# Interface mutations in a minibinder against FrhD

The target is FrhD from Methanosphaera.

Target sequence: MSYNHENLIVGCGNILFGDDGFGPKVIEYMKENNVEIPGDTCLIDGGTSAPHYIFTLPQDKWKNIIIIDIALLNKKPGTIEVLNLNQVKEEDRYMDIHGISATYPLHDLEDRINIQIVGCQPENVPQDMDLELTETLNASIPEAVEITIKLLNKMLK

Starting binder sequence: MTAEEILREIFGDDFRGAESELLRRIYRMLKRLGKDASKEELLDEIERIFDEYEEELEEELRRDPGDEFLEMDLENVRYYRARFERVRRRLER

In silico complex, binder last:
Amino acid sequence: MSYNHENLIVGCGNILFGDDGFGPKVIEYMKENNVEIPGDTCLIDGGTSAPHYIFTLPQDKWKNIIIIDIALLNKKPGTIEVLNLNQVKEEDRYMDIHGISATYPLHDLEDRINIQIVGCQPENVPQDMDLELTETLNASIPEAVEITIKLLNKMLK
Amino acid sequence: MTAEEILREIFGDDFRGAESELLRRIYRMLKRLGKDASKEELLDEIERIFDEYEEELEEELRRDPGDEFLEMDLENVRYYRARFERVRRRLER
């Protein structure tokens, strides 16, 4: 599949570890339900390799990126917030389940690309494999889609 | 060795770096097999996943030669297939 698009929606996280699978599950839901996506936009299940899709691919056209992931918001499980990179820890480290759950040196792209995060407060990310989202996070998927589409519409204007 | 332990030997403790569709196929396999699958069933299913997905990527690459995403995905899959083969040989000794 070619990733030569202007806009990217990428779901990040590990589907094998409970609520850490939220991002990928949102992408799966959008594809399975044929959700209409505005603009020249690619949907990617980035899994645990999202930096591979964002930083190493020769994409001259990226204008807007939305990252869907869990985030430790210190709020009720299932709460969804839109965050920018300043609200996310930008150190050299991988964003993990105790803070920001993605590995991104995204600060290098801020000058050229509008990057926003749709973050959902997890209920449970176990240390051992667990193939299920909690009921709470699973129920939040439609809301995450709605917020993502609204956000993308704003970014396109 | 449990399914989880076998998979961690193949993919690493946090499964970092594995191609996302490969992980999704592993996920679907685990849902199908359930808790009662034997070690041999697990290893056979993992091999089938690699056989099928590698072939699909090769076919896609033939239809779109020089696609850098497909090339990187195929390289990723082959890397983990080699690790799987080493793990399998060790377990069959």
């Amino acid at each position: 599949m070619s990733y030569n698009h202007e806009n990217l929606i990428v779901g990040c996280g590990n589907i094998l570890f409970g609520d850490d699978g939220f991002g990928p599950k949102v992408i799966e839901y959008m594809k399975e339900n044929n959700v209409e996506i505005p603009g020249d936009t690619c949907l990617i299940d980035g899994g645990t390799s999202a930096p591979h899709y964002i930083f190493t691919l020769p994409q001259d056209k990226w204008k807007n990126i939305i990252i869907i992931d869990i985030a430790l918001l210190n709020k009720k499980p299932g709460t969804i917030e839109v965050l920018n990179l300043n609200q996310v820890k930008e150190e050299d480290r991988y964003m993990d389940i105790h803070g920001i759950s993605a590995t991104y040196p995204l600060h290098d792209l801020e000058d050229r690309i509008n990057i926003q995060i749709v973050g959902c407060q997890p209920e449970n990310v176990p240390q051992d494999m667990d193939l299920e989202l909690t009921e709470t996070l699973n129920a939040s998927i439609p809301e995450a889609v709605e917020i993502t589409i609204k956000l993308l519409n704003k970014m396109l204007k | 060795m449990t399914a989880e332990e076998i998979l961690r030997e193949i993919f690493g403790d946090d499964f970092r770096g594995a191609e996302s569709e490969l992980l999704r196929r592993i996920y679907r396999m685990l849902k199908r097999l359930g808790k009662d699958a034997s070690k041999e069933e697990l290893l056979d299913e993992i091999e089938r996943i690699f056989d099928e997905y590698e072939e699909e990527l090769e076919e896609e690459l033939r239809r779109d030669p020089g696609d850098e995403f497909l090339e990187m995905d195929l390289e990723n899959v082959r890397y983990y297939r080699a690790r799987f083969e080493r793990v399998r040989r060790r377990l069959e000794r």

All structures and binding outcomes described here are computational predictions, and none has been measured.

## Helix 1 and the adjoining loop

The first mutant, A18E, alters a binder loop alanine whose backbone hydrogen-bonds to target Ser49. The modelled interaction gets far weaker than that of the parent, meaning the best design so far. The mutant cannot be placed reliably on the target, so its contacts offer no explanation, and Ala18 stays.

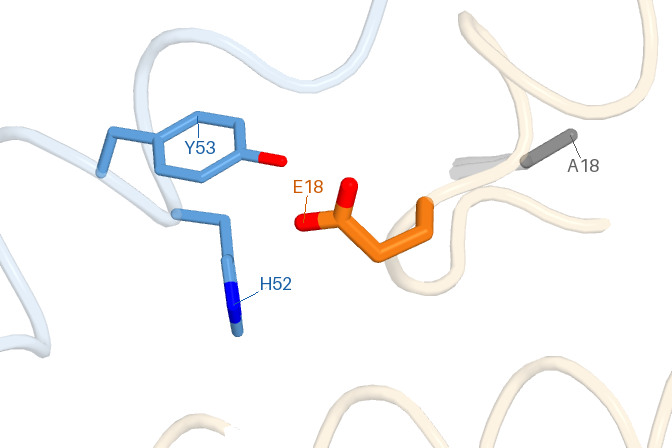
A18E is overlaid on the parent's pose, with the old side chain in gray, the new one in orange and target His52 and Tyr53 in blue. The close-ups each come from a single predicted structure, whose polar contacts are dashed; some don't hold up in repeat predictions, and the text doesn't count them.

E4D shortens Glu4 in helix 1, which lies against target Met129 and the like-charged Asp128 and hydrogen-bonds to the Met129 backbone. The mutation is predicted to diminish binding and is dropped. Asp4 still touches Met129 and remains near Asp128, but the hydrogen bond is gone. It probably keeps the repulsion while lacking the reach to compensate, despite new contacts elsewhere with target Thr48 and Tyr53.

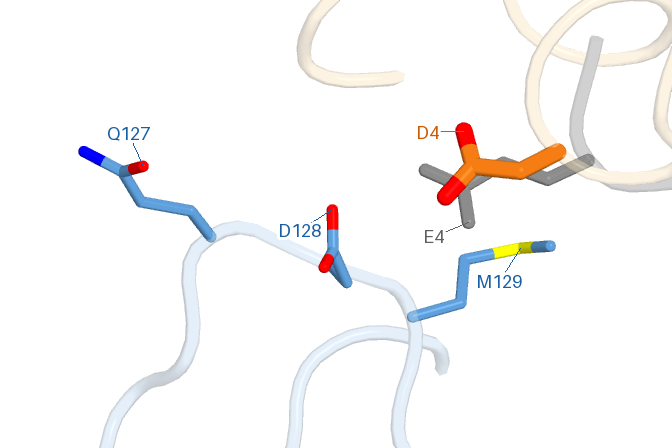
E4D is shown with target Gln127, Asp128 and Met129.

A18G removes the methyl group from the loop alanine bonded to target Ser49. This is expected to hurt greatly. The binder shifts, the Gly18 backbone bonds to target Tyr53 instead, and binder Phe15 loses target Phe17 and Thr48. Alanine may support a loop shape that the more flexible glycine cannot hold.

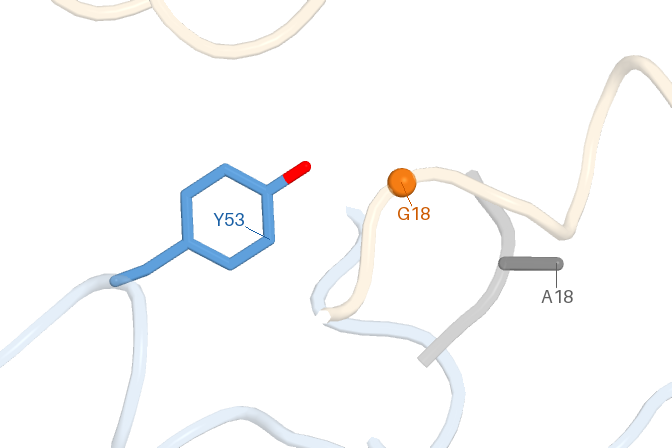
A18G is shown near target Tyr53, with the parent overlaid on the new pose.

F15A strips the ring from loop residue Phe15, which rests on target Leu16 and Phe17 and makes a backbone hydrogen bond to target Thr48. The modelled interaction becomes much weaker. Ala15 only grazes target Asn14, Leu16 and Thr48, and binder Glu4 and Arg8 also lose contacts. The ring likely both covers a hydrophobic patch and helps seat helix 1.

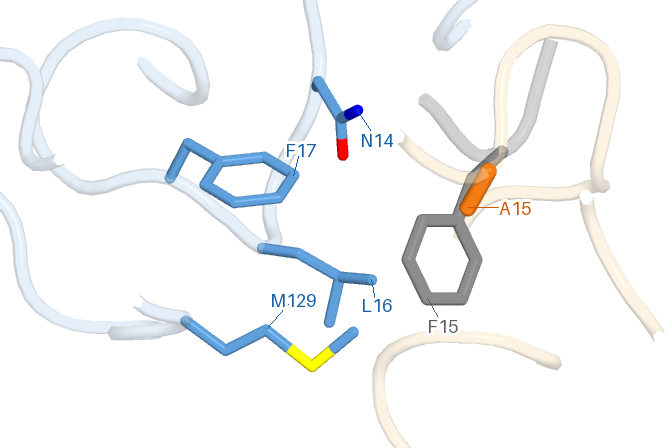
F15A is shown with target Asn14, Leu16, Phe17 and Met129.

A18Y puts a large aromatic side chain on the loop position bonded to target Ser49. It is predicted to diminish binding, though less than glutamate or glycine there. Tyr18 keeps the backbone bond and reaches target His52, while binder Arg8 loses target Phe17. The substitutions together suggest that alanine best fits this loop, and the starting design remains the parent.

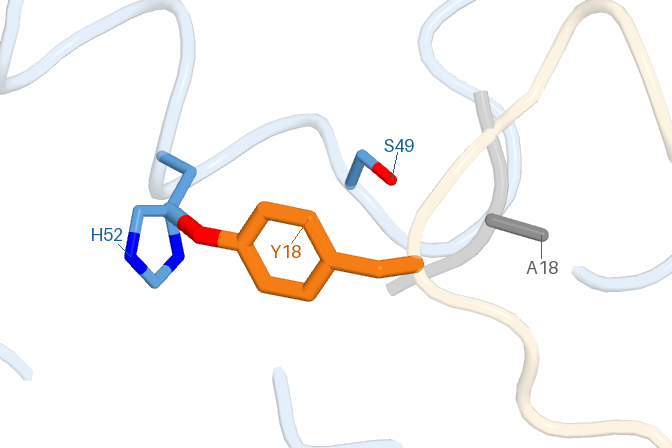
A18Y is shown beside target Ser49 and His52.

## Helix 2 and the margins of the interface

In helix 2, Y27R replaces a tyrosine that lies against target Ile15, Leu16 and Leu131 and hydrogen-bonds to target Lys25 and the Leu131 backbone. The modelled interaction is essentially unchanged, and Tyr27 is retained. Arg27 preserves the hydrophobic contacts and the backbone bond and adds a salt bridge to target Glu132. That gain may be cancelled by trading the Lys25 hydrogen bond for charge repulsion.

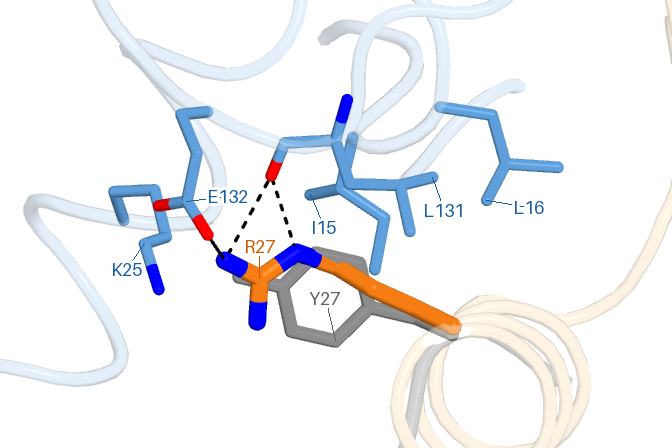
Y27R is shown with target Ile15, Leu16, Lys25, Leu131 and Glu132.

L70V trims a helix 4 leucine that only brushes target Met1. It is expected neither to help nor to hurt, and is not kept. Val70 makes the same marginal contact, which suggests that this position contributes little to the interface.

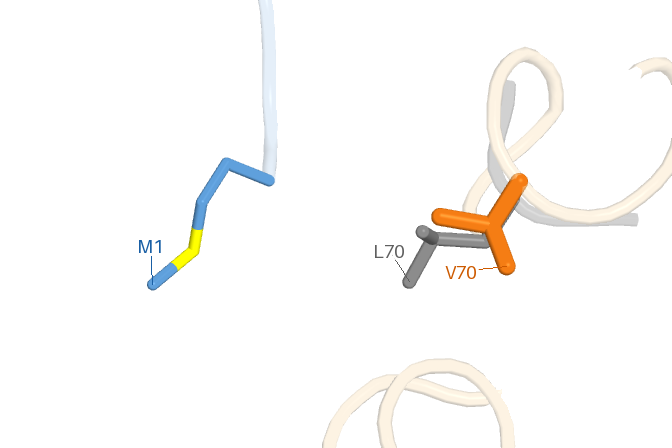
L70V is shown near target Met1.

R16G removes the side chain of loop residue Arg16, which has only a glancing contact with target Thr48. The mutation is predicted to boost binding, and this mutant becomes the parent. Gly16 touches Thr48 just as lightly, so the contacts do not explain the gain. Glycine allows backbone angles that are unfavorable for other residues and might let the loop settle more easily.

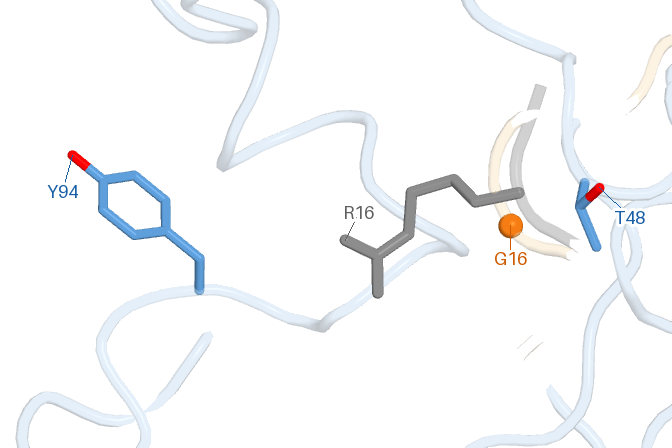
R16G is shown with target Thr48 and Tyr94.

R24K exchanges one positive residue for another in helix 2, where the parent's Arg24 leans on target Ile15 and Asp45 and forms a salt bridge with the latter. The modelled interaction gets weaker. Lys24 touches both residues but makes no salt bridge. Charge alone seems insufficient, perhaps because the pairing needs arginine's longer reach and broad guanidinium group.

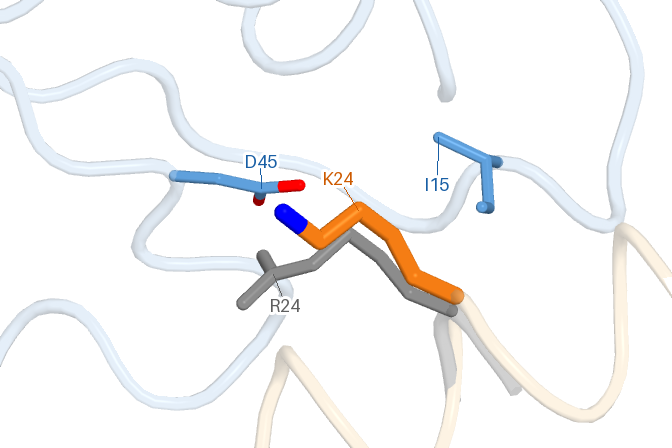
R24K is shown beside target Ile15 and Asp45.

## The target surfaces around Met129 and Leu57

F15H places a smaller, more polar ring at binder Phe15, which in this parent contacts target Leu16, Phe17 and Met129 and bonds through its backbone to target Thr48. A large loss of binding is predicted. His15 has no persistent contact with the target. The patch apparently needs a hydrophobic partner, and an aromatic ring alone is not enough.

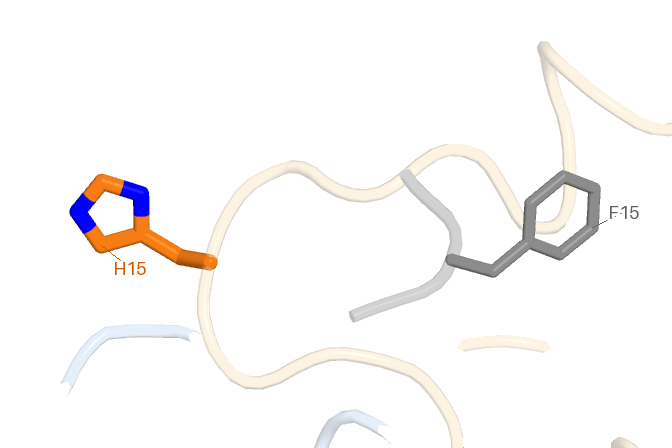
F15H is shown with the parent overlaid on the new pose and no target residue near enough to draw.

E4W swaps the helix 1 glutamate, which touches target Asp128 and Met129 and bonds to the Met129 backbone, for a bulky neutral residue. The change is expected to hurt. Trp4 retains only the nonpolar contact with Met129, and binder Arg8 loses target Phe17 and its bond to the target Gln127 backbone. As with E4D, the Met129 hydrogen bond disappears, and relief from charge repulsion does not appear to repay the losses.

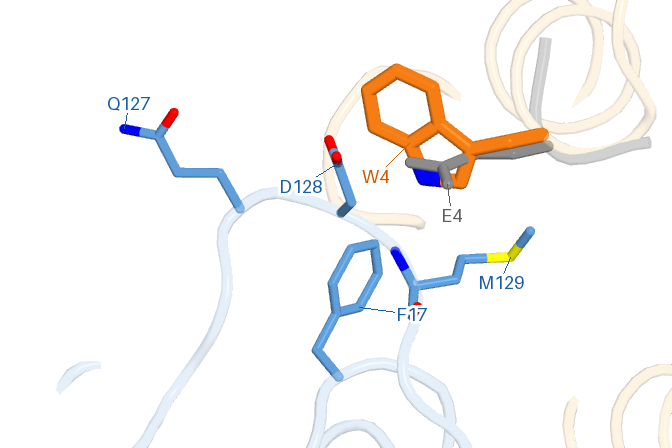
E4W is shown with target Phe17, Gln127, Asp128 and Met129.

F69Y adds a hydroxyl to Phe69 in helix 4, whose ring sits against target Thr56 and Leu57 in the parent. The modelled interaction gets stronger, and the mutation is carried forward with R16G. Tyr69 contacts target Tyr3, Ile54 and Leu57 and hydrogen-bonds to target Gln59 and the Leu57 backbone. Nearby, binder Glu68 gains target Leu57 and binder Met72 gains target Tyr53. Tyrosine probably suits this mixed surface because its ring covers nonpolar side chains while its hydroxyl finds polar partners.

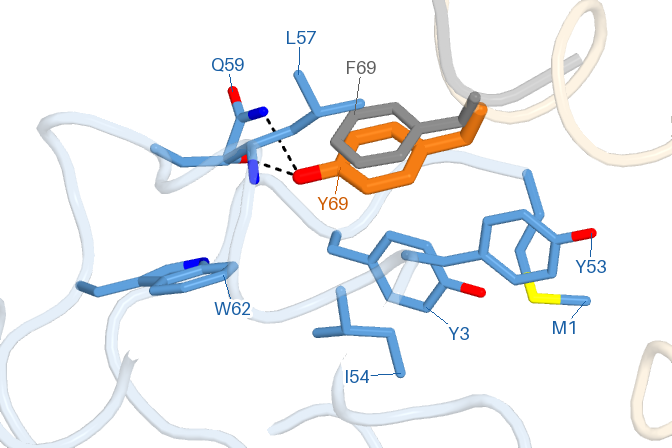
F69Y is shown among target Met1, Tyr3, Tyr53, Ile54, Leu57, Gln59 and Trp62.

F15Y makes the same chemical change in the loop, where Phe15 covers target Leu16, Phe17 and Met129. Here it is predicted to diminish binding sharply. The pose moves, and Tyr15 keeps Leu16 and Met129 but loses Phe17 and the backbone bond to target Thr48. Contacts from helices 2 and 4 are rearranged too. The hydroxyl finds no hydrogen-bond partner on the target, so it is probably costly to accommodate in this nonpolar site.

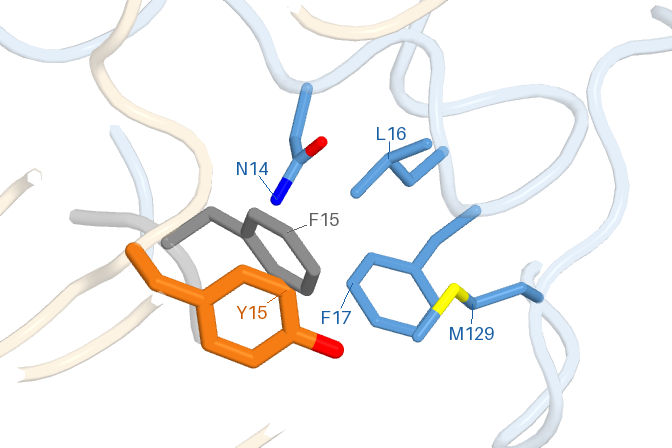
F15Y is shown with target Asn14, Leu16, Phe17 and Met129.

F15W presents a larger ring system to the same target residues, Leu16, Phe17 and Met129. The modelled interaction weakens, although less than with alanine, histidine or tyrosine. Trp15 holds Leu16, Phe17 and the bond to target Thr48 but loses Met129, and binder Asp14 loses its backbone bond to target Asn14. Tryptophan seems hydrophobic enough for the site but too bulky to leave the loop undisturbed, and Phe15 stays.

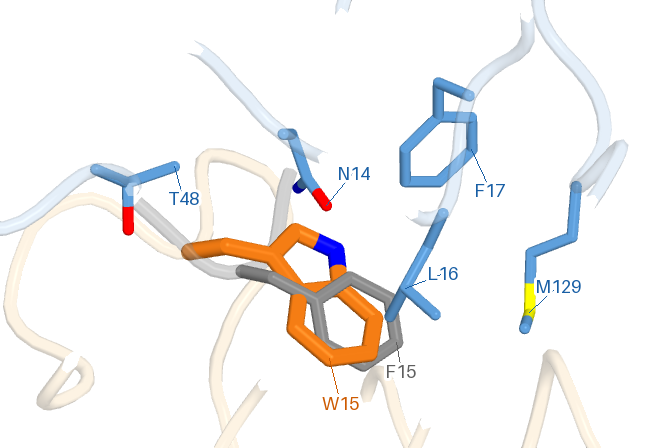
F15W is shown with target Asn14, Leu16, Phe17, Thr48 and Met129.

## The contact faces of helices 4 and 2

M72F replaces the helix 4 methionine that spans target Tyr53 and Leu57. It is expected to hurt considerably. Phe72 touches target His52 instead, binder Glu68 loses Leu57, and binder Tyr69 loses target Ile54 and its bond to target Gln59. A rigid ring probably cannot follow the path of the flexible methionine and so unsettles its neighbors.

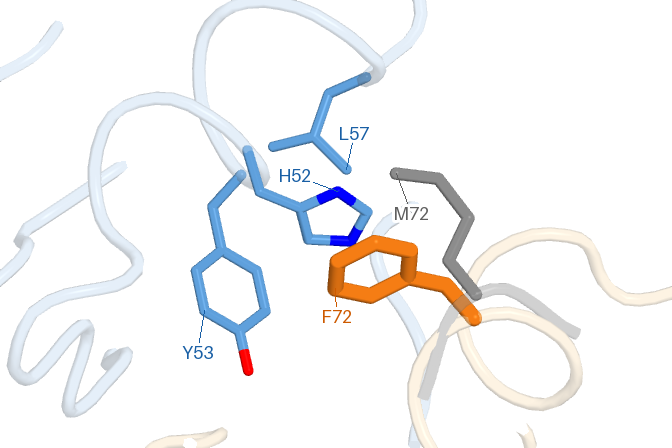
M72F is shown beside target His52, Tyr53 and Leu57.

S20P changes a helix 2 serine that touches target Asp45 and hydrogen-bonds to its backbone. Binding is predicted to diminish. Pro20 rests against target Gly46 without that bond, and binder Phe15 loses target Met129. Proline has neither a hydroxyl nor a backbone NH, so the missing hydrogen-bond donor is a likely cause.

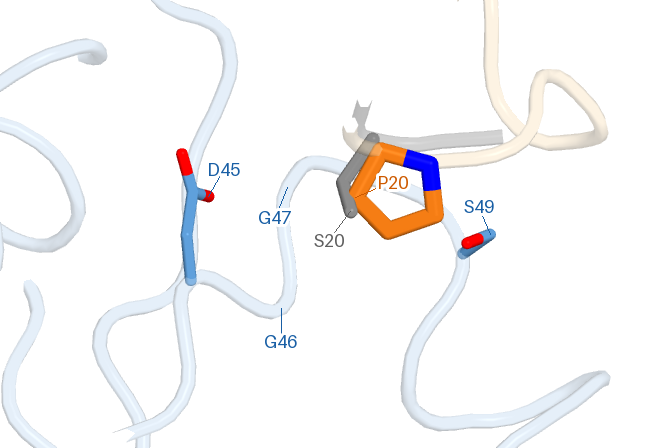
S20P is shown with target Asp45, Gly46, Gly47 and Ser49.

Y27K puts lysine in place of binder Tyr27, which contacts target Ile15, Leu16, Lys25 and Leu131 and hydrogen-bonds to Lys25 and the Leu131 backbone. The modelled interaction gets far weaker, and the parent stands. Lys27 keeps Ile15, Leu131 and the backbone bond, but loses Leu16 and replaces the Lys25 bond with a nearby like charge. Arginine, tested in an earlier parent, may have tolerated that repulsion because it kept Leu16 and paired with target Glu132, whereas lysine does neither.

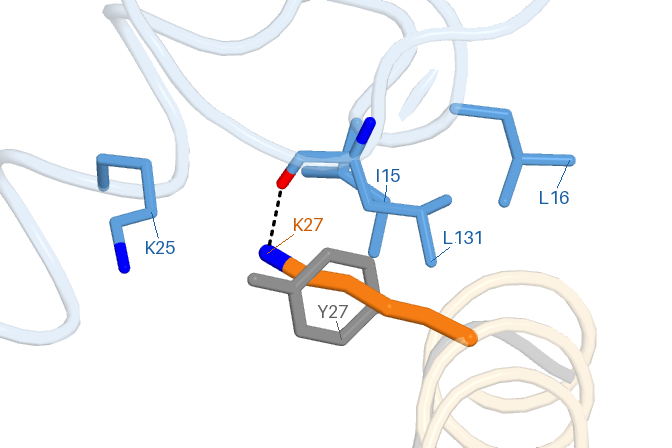
Y27K is shown with target Ile15, Leu16, Lys25 and Leu131.

## The interface as a whole

The best design is R16G+F69Y. Its modelled interaction is far stronger than that of the starting design, and its interface is predicted with confidence.

Final binder sequence: MTAEEILREIFGDDFGGAESELLRRIYRMLKRLGKDASKEELLDEIERIFDEYEEELEEELRRDPGDEYLEMDLENVRYYRARFERVRRRLER

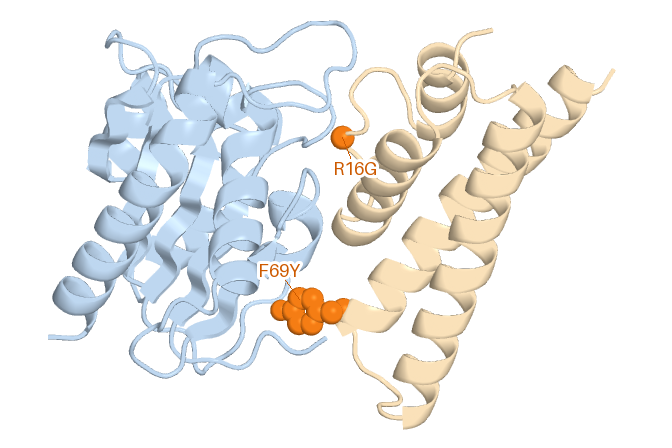
The final complex is shown with the target in pale blue, the binder in pale orange and the side chains that differ from the start as orange spheres.

In the binder's loop, the predictions favor phenylalanine at position 15, against target Leu16, Phe17 and Met129, over smaller, more polar or bulkier residues. They prefer glycine to arginine at 16, but alanine to glycine, glutamate or tyrosine at 18, although Ala18 is not among the final design's direct contacts. In helix 1 they favor glutamate at 4, which reaches the target Met129 backbone despite the like charge nearby.

In helix 2, they favor a small hydrogen-bond donor at 20 and arginine at 24, both engaging target Asp45. Position 27 is best served by tyrosine, or about equally by arginine, covering target Ile15, Leu16 and Leu131 while making polar contacts. In helix 4, they favor tyrosine at 69, bonded to target Gln59 and the Leu57 backbone, beside a flexible methionine at 72. They argue against proline at 20, lysine at 24 or 27 and phenylalanine at 72, and they reward an added ring hydroxyl only where the target offers it a partner.